# Editing a nanobody against a type I restriction endonuclease S subunit

The target is type I restriction endonuclease subunit S from Bacteroidota.

Target sequence: MSEWKKYKLDELGSILNNKRIPLNSRERAERKGKYPYYGASGIVDYIDDFIFEGEHVLISEDGENLRSRQTPIAFKANGKFWVNNHAHIFKGKEDWINDYIVYYLKHRLKPCNFIADTLVSIKVVNLQHGTKT

Starting nanobody, numbered sequentially along the chain: QVQLVESGGGLVQAGGSLRLSCAASGSDSRFRVMGWYRQAPGKQREVVATSSRYGDTYYADSVKGRFTISRDNDKNTVDLQMNNLKPEDTADYYCRASLRDRRGLYIKYWGQGTQVTVSS

All structures and outcomes here are computational predictions about the interface, not measurements.

## Trial 1: V33H/D56N

Q: What happens when the starting nanobody takes V33H in CDR1 and D56N in CDR2?

A: The pair is predicted to weaken binding greatly. V33 originally rests against target D48 and D49, while D56 contacts target K34, hydrogen-bonds to Y35 and forms a salt bridge with K80. The edits add bulk and remove a charge, but the variant cannot be placed reliably, and neither edit can be singled out.

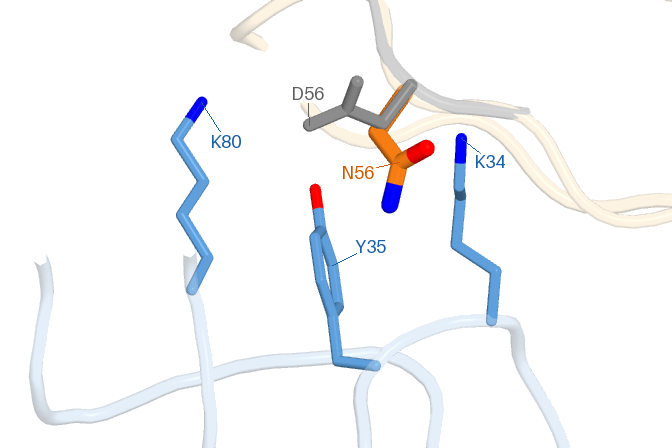
D56N laid onto the earlier pose, with the old side chain gray, the new one orange and target K34, Y35 and K80 blue. Only one of the repeated predictions is pictured each time, with dashes for its possible hydrogen bonds; the text follows the consensus of the predictions, so the two can differ.

## Trial 2: R32L

Q: How does the starting design respond to R32L in CDR1?

A: This edit is predicted to be strongly deleterious. R32 lies against target D49 and forms a salt bridge with it. Leucine cannot pair with a carboxylate, which probably explains the loss, although its own position is uncertain.

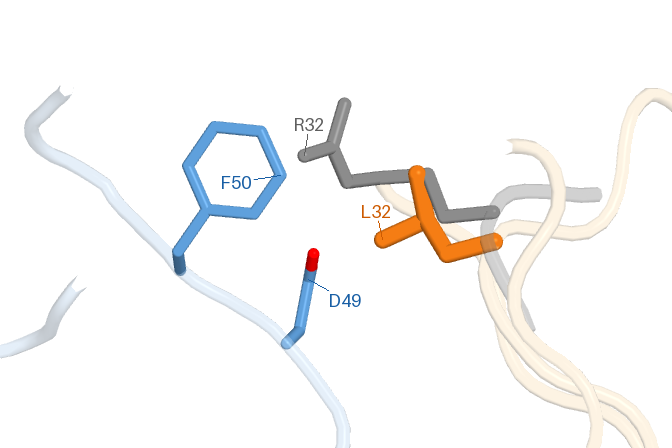
R32L beside target D49 and F50.

## Trial 3: R96D

Q: What does the CDR3 charge reversal R96D do?

A: It is predicted to destabilize the complex. R96 donates a hydrogen bond to the backbone of target E30. No dependable arrangement emerges for the variant, but aspartate is shorter and lacks a side-chain donor, so that bond is presumably lost.

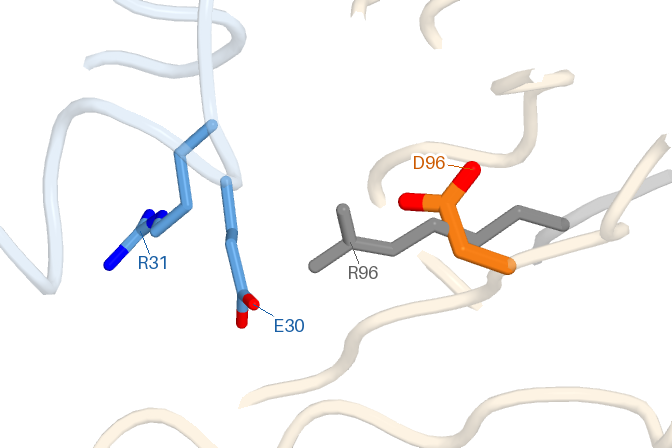
R96D with target E30 and R31.

## Trial 4: Y54R/Y106S

Q: What follows from replacing a tyrosine in both CDR2 and CDR3 through Y54R/Y106S?

A: Binding is predicted to become much weaker. Y54 leans on target F50, and Y106 on target R31. A charged arginine and a small serine may replace that packing poorly, but the variant's contacts are too uncertain to tell.

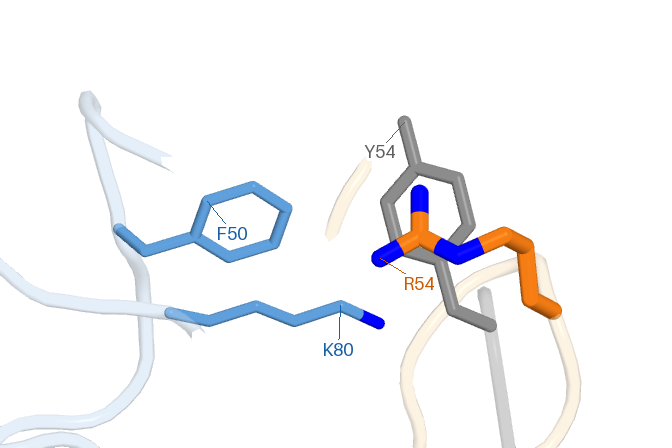
Y54R near target F50 and K80.

## Trial 5: V33F/Y106A

Q: How does V33F/Y106A fare, adding one aromatic ring and removing another?

A: It is predicted to destabilize the complex severely, and no trustworthy pose results. Phenylalanine might crowd target D48 and D49, where V33 fits, while alanine offers target R31 less surface than Y106 does. Either edit could be responsible.

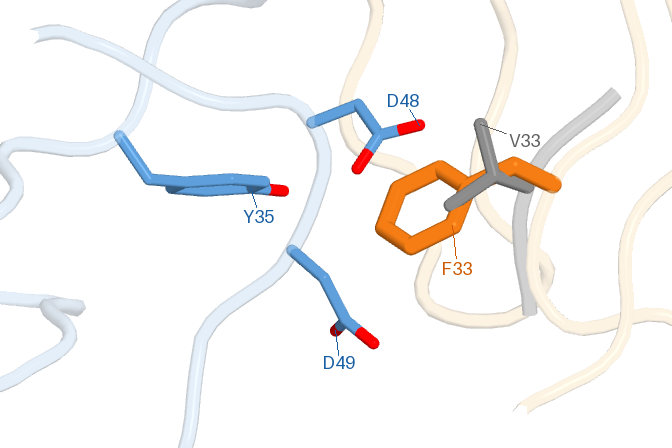
V33F among target Y35, D48 and D49.

## Trial 6: S52T/Y106V

Q: What is the effect of S52T in CDR2 together with Y106V?

A: The combination is predicted to be highly deleterious. S52 touches and hydrogen-bonds to target Y35, and Y106 meets target R31. Both replacements branch close to the backbone and may fit awkwardly, though the modelled placement is too doubtful to show this.

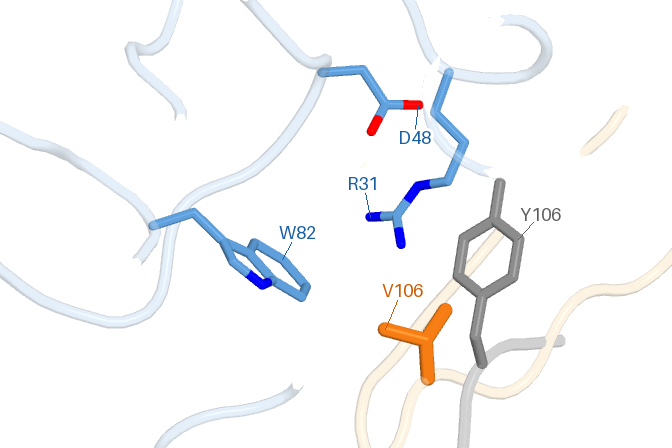
Y106V with target R31, D48 and W82.

## Trial 7: V33A/R100F

Q: What comes of pairing V33A with R100F in CDR3?

A: These edits are predicted to be roughly neutral, so the starting design remains the running best. A33 keeps contact with target D48 but loses D49, and F100 trades a salt bridge to target D49 for packing against I21.

Binder R32 and T50 gain hydrogen bonds to the target backbone at F50 and K32, respectively, and R96 settles against target R31. D56 loses its bridge to target K80. The gains and losses appear to cancel.

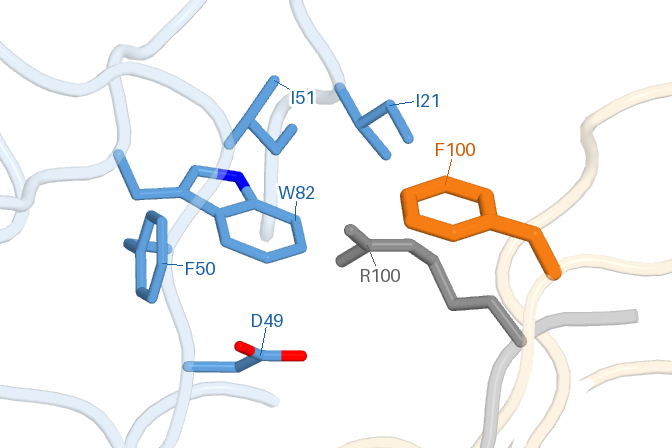
R100F amid target I21, D49, F50, I51 and W82.

## Trial 8: Y54V

Q: What does Y54V do on its own?

A: It is predicted to strengthen binding and becomes the running best. Tyrosine contacts target F50, whereas valine meets both F50 and K80. Binder R32 gains a hydrogen bond to the backbone of target F50, although D56 loses its salt bridge with target K80. A compact nonpolar group may fit better between the phenyl ring and the lysine's hydrocarbon stem.

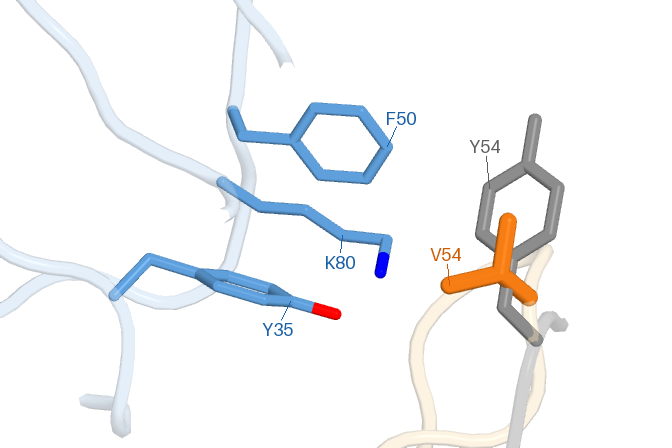
Y54V beside target Y35, F50 and K80.

## Trial 9: V33P/K108D

Q: With Y54V carried forward, what do V33P and the CDR3 edit K108D do?

A: Together they are predicted to stabilize the complex, and both join the running best. P33 keeps valine's contacts with target D48 and D49. Where K108 pairs with target E30, D108 pairs with target R31. Binder S98 also gains a hydrogen bond to R31, and Y106 now touches and hydrogen-bonds to target D49. Proline may steady CDR1 while aspartate holds R31 in place, but their contributions are not separated.

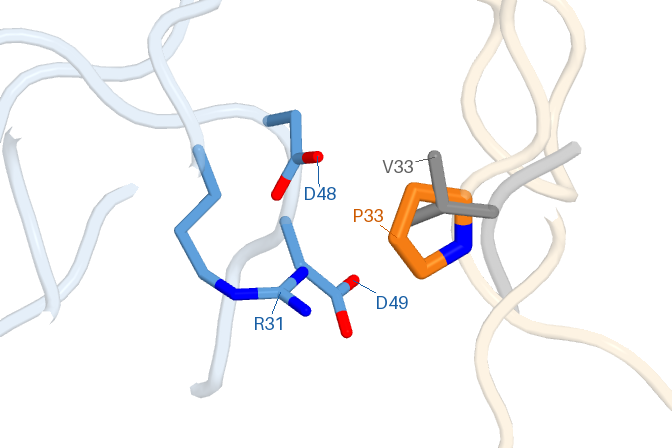
V33P near target R31, D48 and D49.

## Trial 10: R32P/Y58T

Q: How does the running best take R32P along with Y58T in CDR2?

A: The edits are predicted to weaken binding sharply. Proline cannot supply R32's salt bridge to target D49, and threonine lacks the ring that Y58 lays across target G33 and K34. The new contacts are unresolved, but losing the arginine is a plausible contributor, given R32L.

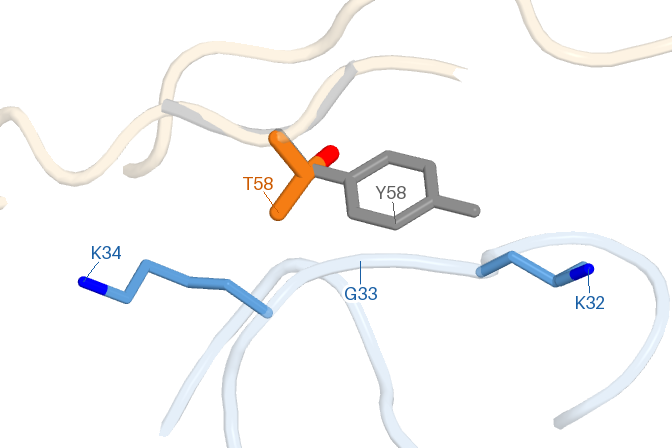
Y58T laid onto the earlier pose, with target K32, G33 and K34.

## Trial 11: Y58M/Y106H

Q: What results from Y58M/Y106H?

A: Predicted binding is about the same, and the running best stands. M58 retains contact with target G33 and K34 and adds K32. Like tyrosine, H106 meets target R31, D49 and W82 and hydrogen-bonds to D49. Binder S98 loses its bond to target R31, but both replacements seem to preserve most of what the tyrosines provide.

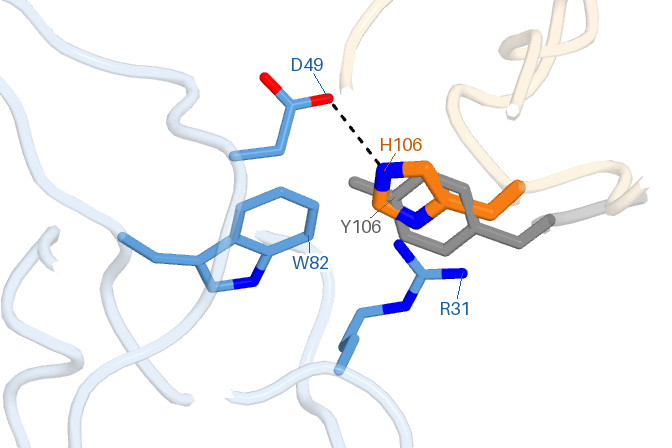
Y106H with target R31, D49 and W82.

## Trial 12: R100E/Y106K

Q: How does rearranging the CDR3 charges with R100E/Y106K play out?

A: A large destabilization of the complex is predicted. R100 bridges to target D49, hydrogen-bonds to the F50 backbone and rests on W82, whereas E100 only grazes I21. K106 keeps contact with target W82 and pairs with D49, but brings positive charge close to R31.

Binder S98 and D108 both lose their links to R31. The hydrogen bond to the target's E30 backbone passes from R96 to framework Y37, and R96 pairs with target D48. These new bonds apparently fail to compensate.

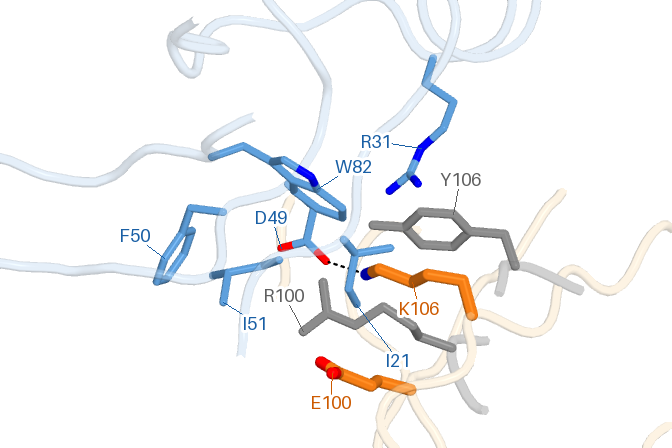
R100E/Y106K among target I21, R31, D49, F50, I51 and W82.

## Trial 13: R96N/R103L

Q: What happens when R96N/R103L replaces two CDR3 arginines?

A: The pair is predicted to be strongly deleterious, with no clear binding geometry. R96 bonds to the backbone of target E30 despite lying near the positive R31, while R103 only brushes target I21. Asparagine may be too short for that bond, consistent with R96D, though R103L could contribute.

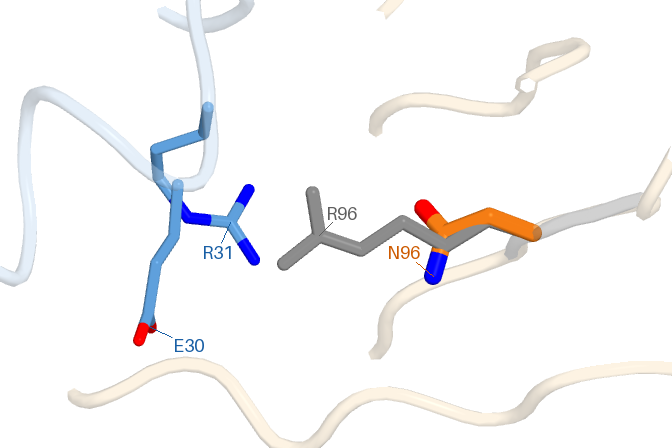
R96N laid onto the earlier pose, beside target E30 and R31.

## Trial 14: V54W

Q: What does V54W do to the running best?

A: It is predicted to weaken binding. Tryptophan keeps valine's contact with target F50 but loses K80, and a new hydrogen bond from binder Y37 to the target's E30 backbone does not make up the difference. As with tyrosine, a large ring seems less suited to this spot.

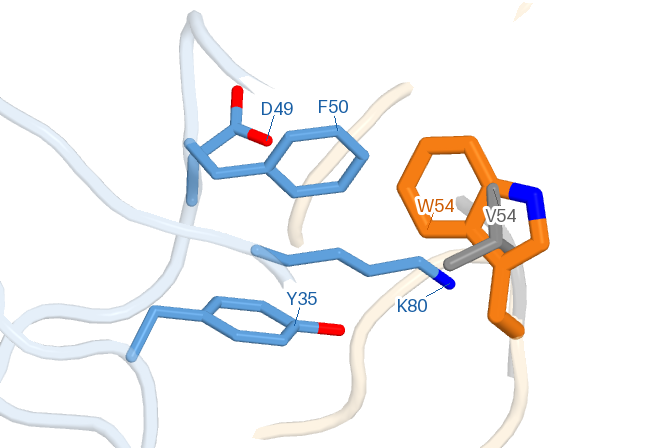
V54W with target Y35, D49, F50 and K80.

## Trial 15: T50V/Y106L

Q: How does T50V in CDR2 fare alongside Y106L?

A: The combination is predicted to be beneficial and becomes the running best. T50 sits against target D48, whereas V50 only skims K32 and D48. L106 keeps target R31 and W82 but gives up tyrosine's contact and hydrogen bond with D49. Binder R96 gains packing against R31. A better nonpolar fit there is possible, but the contacts do not clearly explain the gain or assign it to either edit.

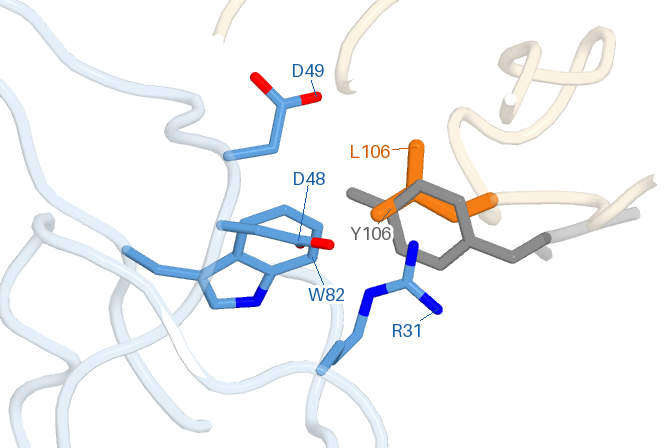
Y106L near target R31, D48, D49 and W82.

## Trial 16: D56Q

Q: What is the effect of D56Q alone?

A: It is predicted to destabilize the complex greatly. D56 lies against target K34 and Y35, with a salt bridge to the former and a hydrogen bond to the latter. The variant docks differently, with Q56 against target R67 and N113. The short, acidic side chain probably helps fix the original orientation.

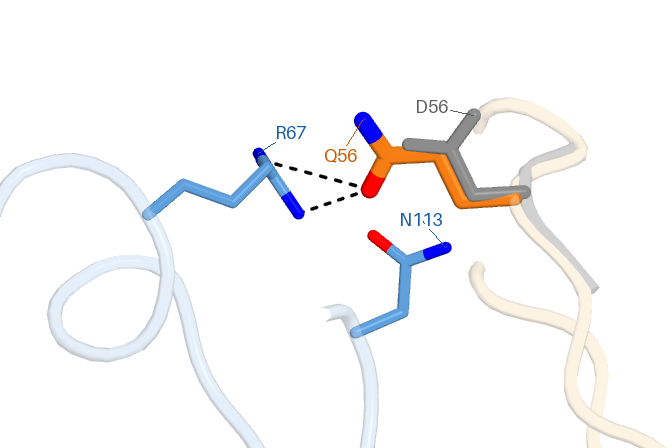
D56Q with target R67 and N113, the old binder laid onto the new pose.

## The resulting design: V33P/T50V/Y54V/Y106L/K108D

The overall best comes from trial 15. It is predicted to bind much more strongly than the start, and its interface is modelled with confidence.

Final sequence: QVQLVESGGGLVQAGGSLRLSCAASGSDSRFRPMGWYRQAPGKQREVVAVSSRVGDTYYADSVKGRFTISRDNDKNTVDLQMNNLKPEDTADYYCRASLRDRRGLLIDYWGQGTQVTVSS

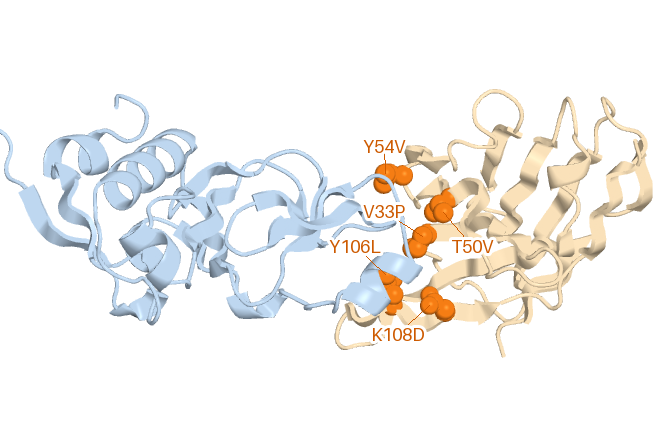
The final complex, with the target pale blue, the binder pale orange and side chains that differ from the start as orange spheres.

## What this target wants from a binder

The predictions favor charges matched to their local partners: binder R32 and R100 against target D49, binder D56 against target K34, and binder D108 against target R31. They also favor keeping R96, which reaches the target's E30 backbone, and S52, which joins D56 in bonding to target Y35.

For packing, they favor compact valine at binder position 54 against target F50 and K80, proline at 33 against D48 and D49, and leucine at 106 against R31 and W82. Tyrosine or methionine at 58 appears to suit the target loop around G33. Support for binder P33, V50, L106 and D108 comes only from paired edits.

The clearest things to avoid are losing the arginine at 32 or 96, replacing D56 with an amide, and placing a large ring at 54. Paired edits also argue, less conclusively, against rings as bulky as histidine or phenylalanine at 33, an acid at 100, and small or positively charged side chains at 106.